# Mutating a minibinder against a Lactobacillus thioredoxin

The target is a thiol reductase thioredoxin from Lactobacillus, or possibly one domain of it.

Target sequence: MNAKKADHLFTKKDRKDRYLYIGRPTCYYCRQYSPVLKDFSKLIKHKLYYLDVSASSKNDSYAFDVLQIPGTPTVMRINNGDVANAWVGGGKSASELYSFLKNN

Starting binder, 92 residues: GSEAEEYKEKAKELLERYGIDYEKLASMSPRELKEAMEEELRKAGIRIKVPSIAVADSPEDSLAAMISFLFSRGVSEETVKTVLSRIAERLD

Computed backbone of the complex, before any changes:
């Protein structure tokens, strides 16, 4: 998806959780985390949205300047127009990631 | 750099310059820290939702990311210093 579509996730005020993965194909830790994210997408019962920071400068500045992510991979839970929380750096299993994002 | 890099540098400089006990702050869970930040910001008349940001294996980077977020929303350095000082004081 592009930065404009990612920004639309923050316009939803229905108090439902949405999940955004921010990464890039050349990121070593992103590549290692890919199988976990596939499993995580099954746990959330909805689409796991993906913003590729390498796809354009607009995606890059949206991720790093607007959303202020510390790095990739980042997985964030979005609720009611806000970032509720985020996990950065990979390493958690799919169930650990889901539990962390739900409870923090 | 970019604005994001500028705000990250401001957060690191603040932690270093003011000698705020960031190790105590970094020992707080991101959820506890967000709630404390939101409370102290409200006392200052600022209503900002602070995300709980956790960086793997780095409580210090987690803290810096949350501080950087405040700068990105236009919170002044003086206000950030006051908020963090009051939170650290509460841990004593």
């Amino acid at each position: 998806m592009n930065a404009k579509k990612a920004d639309h996730l923050f316009t939803k005020k229905d108090r439902k959780d949405r999940y955004l993965y921010i990464g890039r194909p050349t990121c070593y830790y992103c590549r290692q985390y890919s199988p976990v994210l596939k499993d995580f997408s099954k746990l959330i019962k909805h689409k796991l949205y993906y913003l590729d920071v390498s796809a354009s400068s607009k995606n890059d500045s949206y991720a790093f300047d607007v959303l202020q992510i510390p790095g990739t991979p980042t997985v964030m839970r979005i609720n009611n127009g806000d970032v509720a929380n985020a996990w950065v750096g990979g390493g958690k299993s799919a169930s650990e990631l889901y539990s962390f994002l739900k409870n923090n | 750099g970019s604005e994001a890099e500028e705000y990250k540098e401001k957060a690191k400089e603040l932690l270093e310059r003011y000698g705020i006990d960031y190790e105590k702050l970094a020992s707080m869970s991101p959820r506890e820290l967000k709630e404390a930040m939101e409370e102290e910001l409200r006392k200052a008349g600022i209503r900002i939702k602070v995300p709980s940001i956790a960086v793997a294996d780095s409580p210090e980077d987690s803290l810096a990311a949350m501080i950087s977020f405040l700068f990105s929303r236009g919170v002044s350095e003086e206000t950030v210093k006051t908020v963090l000082s009051r939170i650290a004081e509460r841990l004593d």

The site centres on a target strand running from Asp82 to Val88, flanked by the stretch from Phe64 to Pro70 and by a helix bearing Phe100 and Asn103. The starting binder pairs its own short strand with the target's, while its first and fourth helices meet the region around Pro70.

Every structure and change in binding described here is a computer prediction, with no measurement behind it. Each step mutates the current lead, the best design up to that point.

## Step 1: Tyr7Ser + Ala54Leu + Ser72Thr

Binder Ala54 pairs with the backbone of target Ala86 and Val88 and rests against Trp87 and Phe100. Binder Ser72 touches target Gln68, while Tyr7 has no steady partner. What happens when all three change?

Result: Predicted binding is far weaker, and no reliable complex emerges. Leucine may crowd the aromatic rings, though the mutations cannot be judged separately.

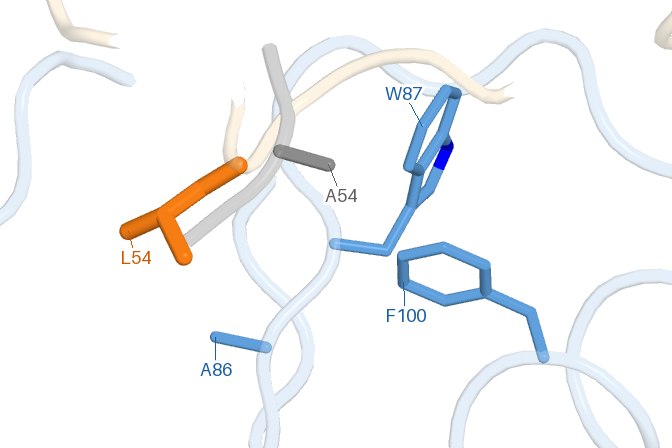
Ala54Leu beside target Ala86, Trp87 and Phe100, with the old side chain gray, the new one orange and target residues blue. Only one of the repeated predictions is pictured each time, with dashes for its possible hydrogen bonds; a bond that most other predictions lack is treated as absent in the text.

## Step 2: Ser68Gln

Ser68, on the binder's fourth helix, hydrogen-bonds to target Gln68. What does a longer polar side chain do?

Result: Computed binding is about the same, and the starting design stays. Glutamine keeps the hydrogen bond and also lies against target Gln68, without evident benefit here.

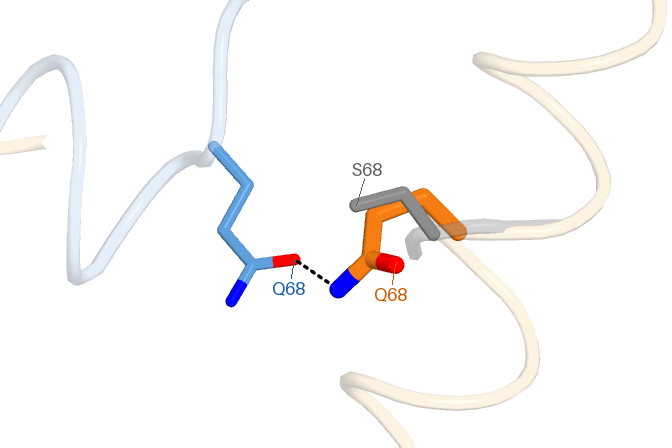
Binder Ser68Gln with target Gln68.

## Step 3: Ala65Leu

On the same helix, Ala65 sits against target Pro70. How does a larger hydrophobic residue fare?

Result: The variant scores far below the current lead and cannot be placed with confidence. The helix probably passes too close to the proline ring to accommodate leucine.

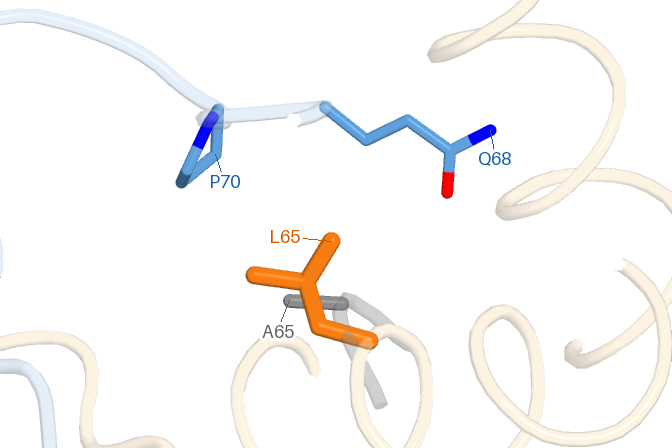
Ala65Leu near target Gln68 and Pro70.

## Step 4: Ala4Gln

Ala4, early in the binder's first helix, touches target Phe64. Does glutamine make a difference?

Result: Predicted binding is essentially unchanged, so alanine stays. Glutamine touches Phe64 too, suggesting that there is room for it but little for its amide to gain.

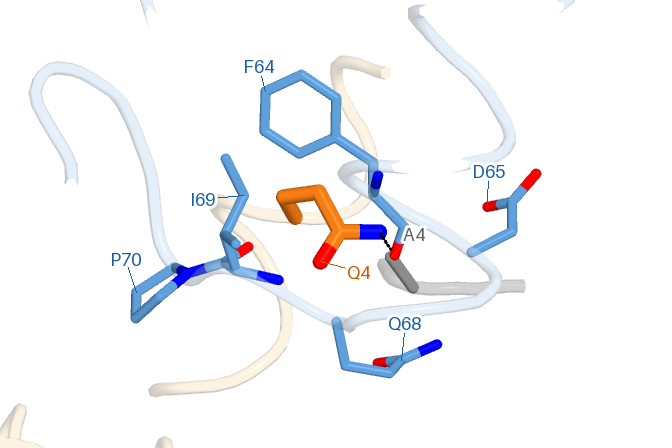
Ala4Gln with target Phe64, Asp65, Gln68, Ile69 and Pro70, the old binder overlaid on the new pose.

## Step 5: Ser68Asp

What follows when binder Ser68, the hydrogen-bond partner of target Gln68, becomes negatively charged?

Result: Computed binding goes down sharply, leaving no dependable pose. Since serine and glutamine both fit, size is an unlikely cause. Aspartate cannot donate a side-chain hydrogen bond, and its charge may be costly to bury.

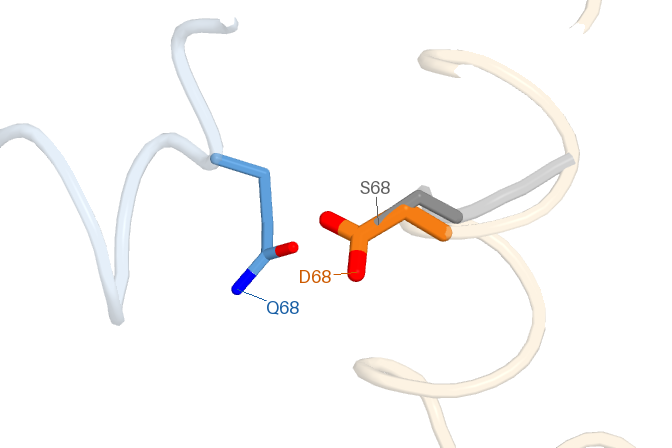
Ser68Asp with target Gln68, the variant overlaid on the earlier pose.

## Step 6: Ser52Tyr

Ser52, in the binder's strand, makes backbone hydrogen bonds with target Ala84 and Ala86 and touches Asn85. How does an aromatic ring affect this pairing?

Result: The variant comes out far behind in the prediction, with no settled binding arrangement. Tyrosine may be too bulky to let the strands approach each other.

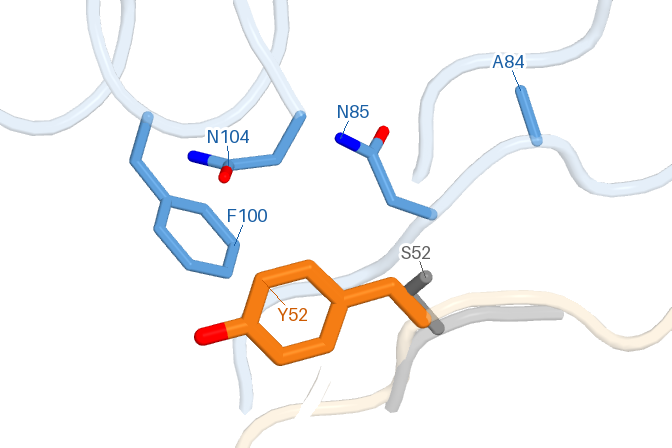
Ser52Tyr among target Ala84, Asn85, Phe100 and Asn104.

## Step 7: Glu3Arg

Glu3, on the binder's first helix, has no consistent contact with the target. What does reversing its charge do?

Result: Predicted binding is stronger, and this becomes the current lead. Arg3 forms a salt bridge with target Asp65, hydrogen-bonds to the Phe64 backbone and lies against Phe64 and Pro70. Binder Ala4 gains a backbone hydrogen bond with target Pro70, while binder Val55 loses touch with that proline. Arginine probably suits this spot because it complements an acidic residue that glutamate would repel.

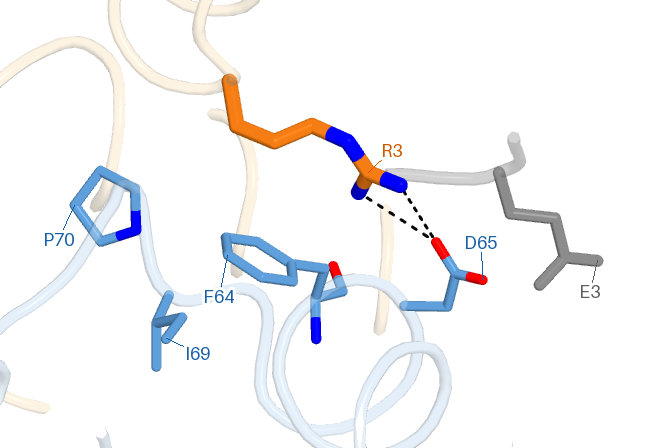
Glu3Arg with target Phe64, Asp65, Ile69 and Pro70, the old binder overlaid on the new pose.

## Step 8: Pro51Gly

Pro51, in the loop entering the binder's strand, rests on target Val83. What is the effect of glycine?

Result: The design scores far below the current lead, and its position on the target is uncertain. Glycine removes a nonpolar ring and frees the backbone, which plausibly leaves the strand less ready to pair.

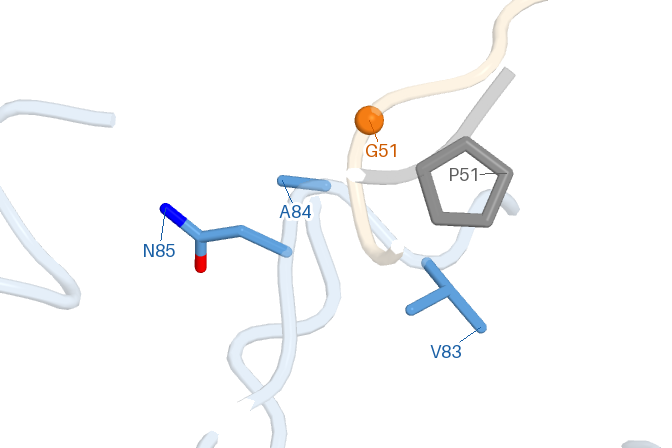
Pro51Gly with target Val83, Ala84 and Asn85, the variant superposed on the earlier pose.

## Step 9: Ser52Pro + Ala54Trp + Ala56Phe

All three binder residues hydrogen-bond to the target strand's backbone. Ala54 also touches target Trp87 and Phe100, and Ala56 touches Trp87 and Gly89. How do ring-bearing replacements perform?

Result: Computed binding goes down steeply, and no convincing complex forms. Proline lacks the backbone NH used in strand pairing, and the aromatic rings may not fit. Any of these could be responsible.

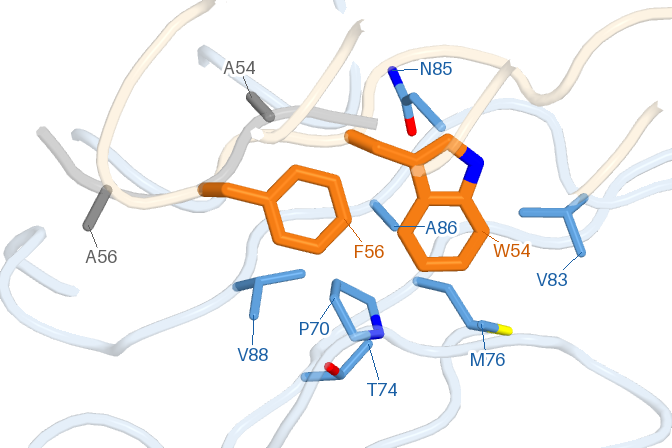
Ala54Trp + Ala56Phe with target Pro70, Thr74, Met76, Val83, Asn85, Ala86 and Val88, the variant overlaid on the earlier pose.

## Step 10: Val55Asp

Val55, in the binder's strand, lies against target Val88. What happens with a charged residue of similar size?

Result: Predicted binding is much weaker, with no trustworthy pose. Aspartate is a poor strand former and an unfavorable neighbour for a hydrophobic side chain, either of which could explain the loss.

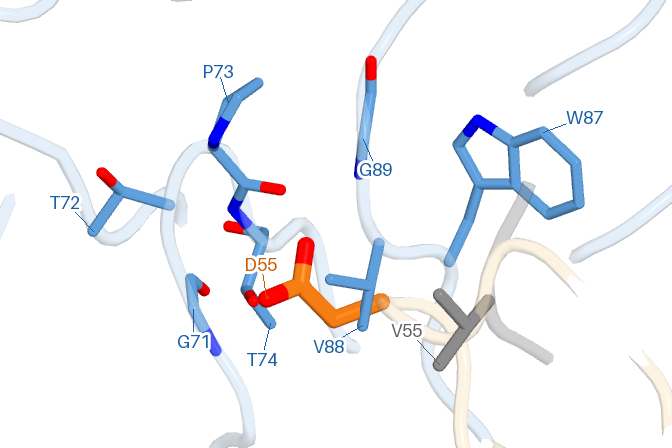
Val55Asp near target residues including Trp87, Val88 and Gly89, the variant superposed on the earlier pose.

## Step 11: Arg31Ile

Arg31, on the binder's third helix, hydrogen-bonds to the backbone of target Asn103. How does isoleucine compare?

Result: The modelled interface deteriorates. Isoleucine touches target Asn104 but cannot supply the hydrogen bond, and the new contact apparently does not make up for it.

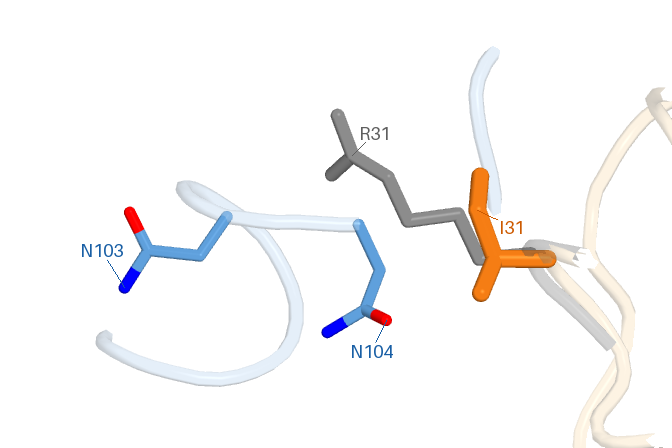
Arg31Ile beside target Asn103 and Asn104.

## Step 12: Glu16Arg + Ser52Ala + Ser72Ala

Binder Glu16, on the first helix, has no steady target contact. Ser52 pairs with target Ala84 and Ala86, and Ser72, on the fourth helix, touches target Gln68. What comes of a charge reversal and two alanines?

Result: The variant comes out ahead in the prediction, and all three mutations are carried forward. The alanines keep the serines' contacts and Arg16 finds no lasting partner, so the contacts do not explain the gain. Alanine may stabilize the fourth helix, but no single mutation can be credited.

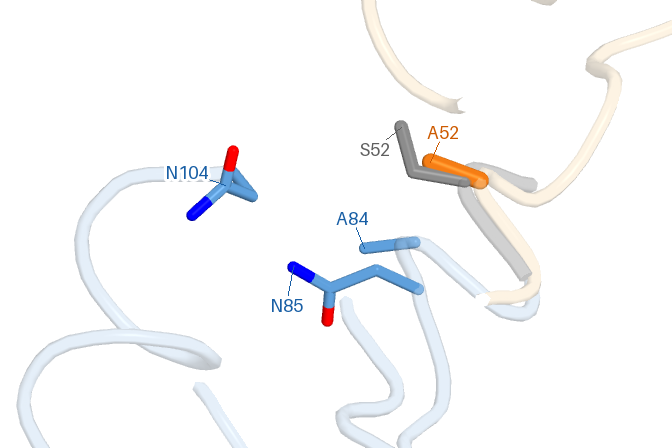
Ser52Ala with target Ala84, Asn85 and Asn104.

## Step 13: Gly1Lys + Ala56Leu + Phe69Leu

Binder Gly1 grazes target Arg24, Phe64 and Gly71, and binder Phe69, on the fourth helix, brushes target Leu67 and Gln68. Ala56, just past the binder's strand, touches target Trp87 and Gly89 and pairs with Val88. How does this combination fare?

Result: It scores below the current lead. Lys1 has no stable contact, Leu56 preserves alanine's interactions, and Leu69 rests on target Gln68. These contacts reveal no clear cause.

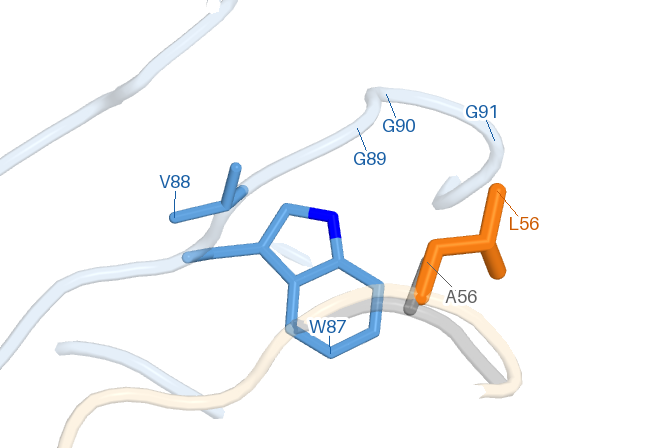
Ala56Leu beside target Trp87, Val88 and Gly89 to Gly91.

## Step 14: Lys34Trp

Lys34, on the binder's third helix, only just reaches target Ala84. What does tryptophan do here?

Result: Predicted binding is far weaker, and the binder has no well-defined placement. A rigid indole may not fit where flexible lysine does, though the faint original contact offers little evidence.

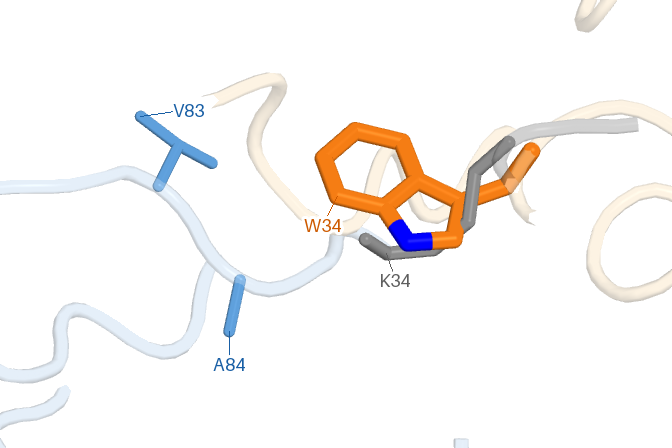
Lys34Trp with target Val83 and Ala84, the variant overlaid on the earlier pose.

## Step 15: Ile53Asn + Ala54Ile + Ala56Ile

Binder Ile53 lightly touches target Pro70, Ala86 and Val88, while binder Ala54 and Ala56 pair with the target strand beside Trp87. What if the first turns polar and the others grow?

Result: The design falls far behind in the prediction and yields no reliable pose. Crowding at position 54 would fit the earlier steps, but asparagine could also destabilize the strand.

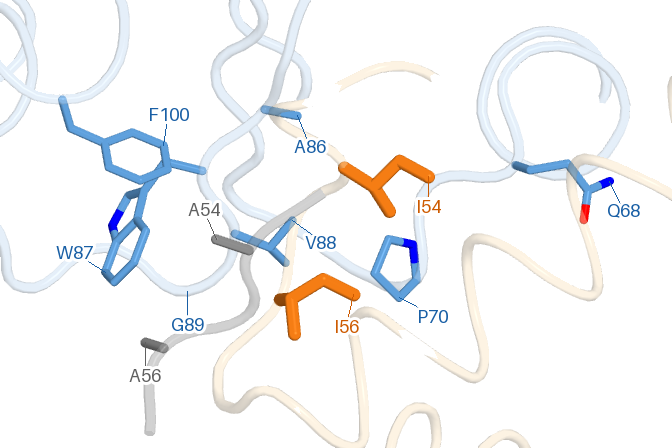
Ala54Ile + Ala56Ile with target Gln68, Pro70, Ala86 to Gly89 and Phe100, the variant superposed on the earlier pose.

## Step 16: Val55Met

Binder Val55 contacts target Val88. How does a longer side chain that is still hydrophobic behave?

Result: The modelled interface deteriorates greatly, although methionine keeps the Val88 contact and also reaches target Pro70. The contacts alone do not account for this. Together with Val55Asp, it suggests a need for valine's compact, strand-favoring shape.

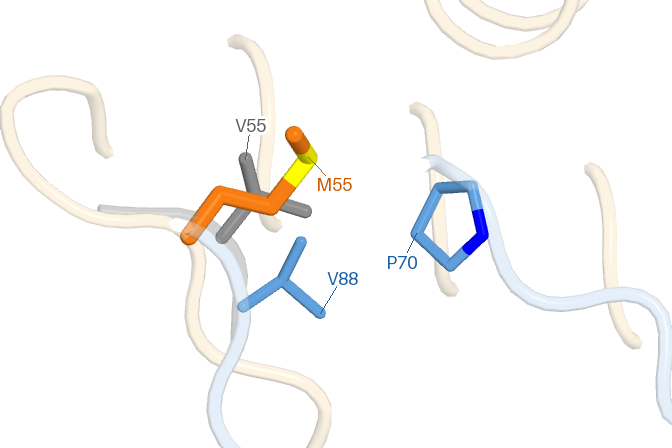
Val55Met with target Pro70 and Val88.

## Step 17: Ala56Asp

Binder Ala56 lies against target Trp87 and Gly89 and bonds to the Val88 backbone. What does adding a carboxylate do?

Result: Computed binding goes down markedly. Asp56 keeps the backbone bond but loses the packing. Binder Val55 regains target Pro70, while binder Arg3 and Tyr7 lose hydrogen bonds to target Phe64, and Ala4 loses its bond to Pro70. A charge beside the tryptophan may shift the whole binder.

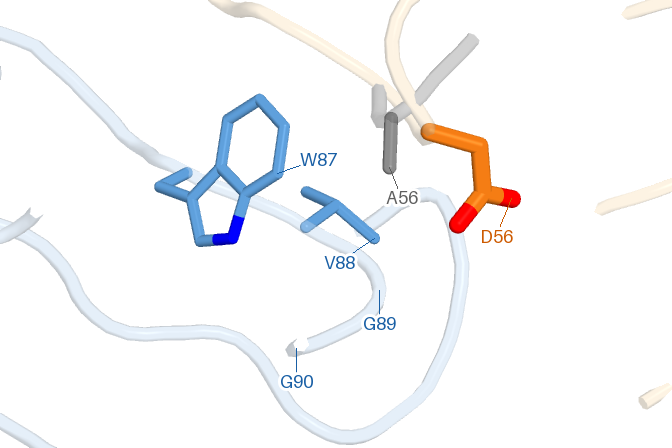
Ala56Asp beside target Trp87, Val88, Gly89 and Gly90.

## Step 18: Ala4Met + Ala54Val + Ala72Val

Binder Ala4 touches and hydrogen-bonds to target Pro70, Ala54 pairs with the target strand against Trp87 and Phe100, and Ala72 meets target Gln68. What happens when each grows?

Result: The variant scores far below the current lead, even though all three positions keep their contacts. Binder Tyr7 trades its hydrogen bonds to target Phe64 and Gln68 for one to the Gln68 backbone. Target Asp82 loses binder Lys49 and gains a salt bridge with binder Arg73. The added bulk may disturb the fit, but no one mutation can be blamed.

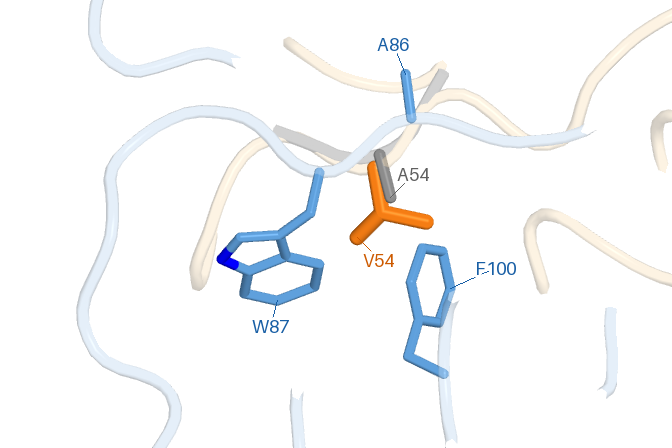
Ala54Val with target Ala86, Trp87 and Phe100.

## Step 19: Ser68Gln

Binder Ser68 still hydrogen-bonds to target Gln68. How does the mutation from step 2 perform in the current lead?

Result: The modelled interface improves, and the mutation is kept. Glutamine again bonds to and rests against target Gln68. Binder Ala52 exchanges its backbone bond with target Ala84 for one to Asn85, binder Ile53 settles on target Ala86, and binder Tyr7 loses its hydrogen bond to target Gln68. Since the same mutation is neutral in step 2, its benefit seems to depend on those adopted in between.

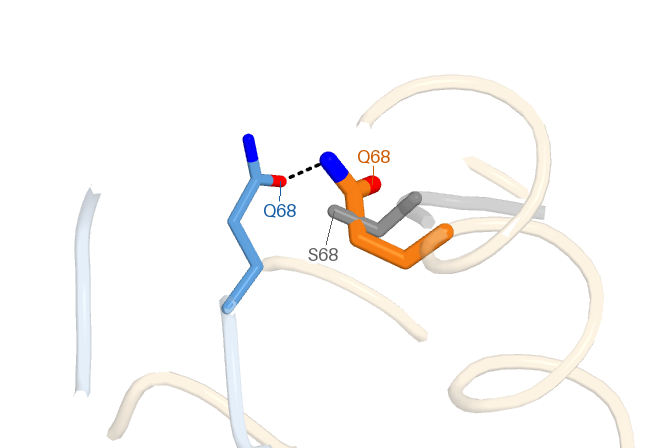
Binder Ser68Gln beside target Gln68.

## What this target wants from a binder

The best design carries Glu3Arg + Glu16Arg + Ser52Ala + Ser68Gln + Ser72Ala, and its predicted binding is far stronger than that of the starting binder.

Final sequence: GSRAEEYKEKAKELLRRYGIDYEKLASMSPRELKEAMEEELRKAGIRIKVPAIAVADSPEDSLAAMIQFLFARGVSEETVKTVLSRIAERLD

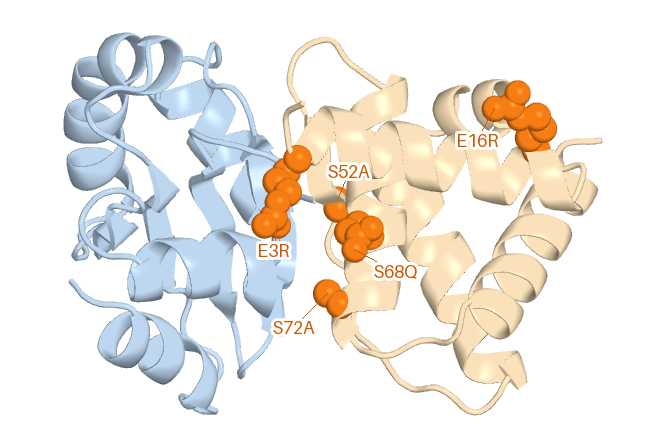
The whole final complex, with the target pale blue, the binder pale orange and side chains that differ from the start as orange spheres.

The predictions favor a binder that pairs its backbone with target Ala86 and Val88 and keeps the nearby side chains compact. That means a small residue at binder position 52, alanine at 54 and 56 against target Trp87, and valine at 55 against target Val88, with Pro51 leading into the strand.

Around this core, they favor arginine at binder position 3 facing target Asp65, arginine at 31 reaching the target Asn103 backbone, and alanine at 65 over target Pro70. Position 68 suits a neutral hydrogen-bonding residue, with glutamine preferred in the final setting. Arg16, Ala52 and Ala72 are supported only as a group.

The predictions disfavor aspartate at binder positions 55, 56 and 68, glycine at 51, methionine at 55, isoleucine at 31 and bulky replacements at 34, 52 and 65. Every design with a larger residue at 54 also falls far behind, though always alongside other mutations.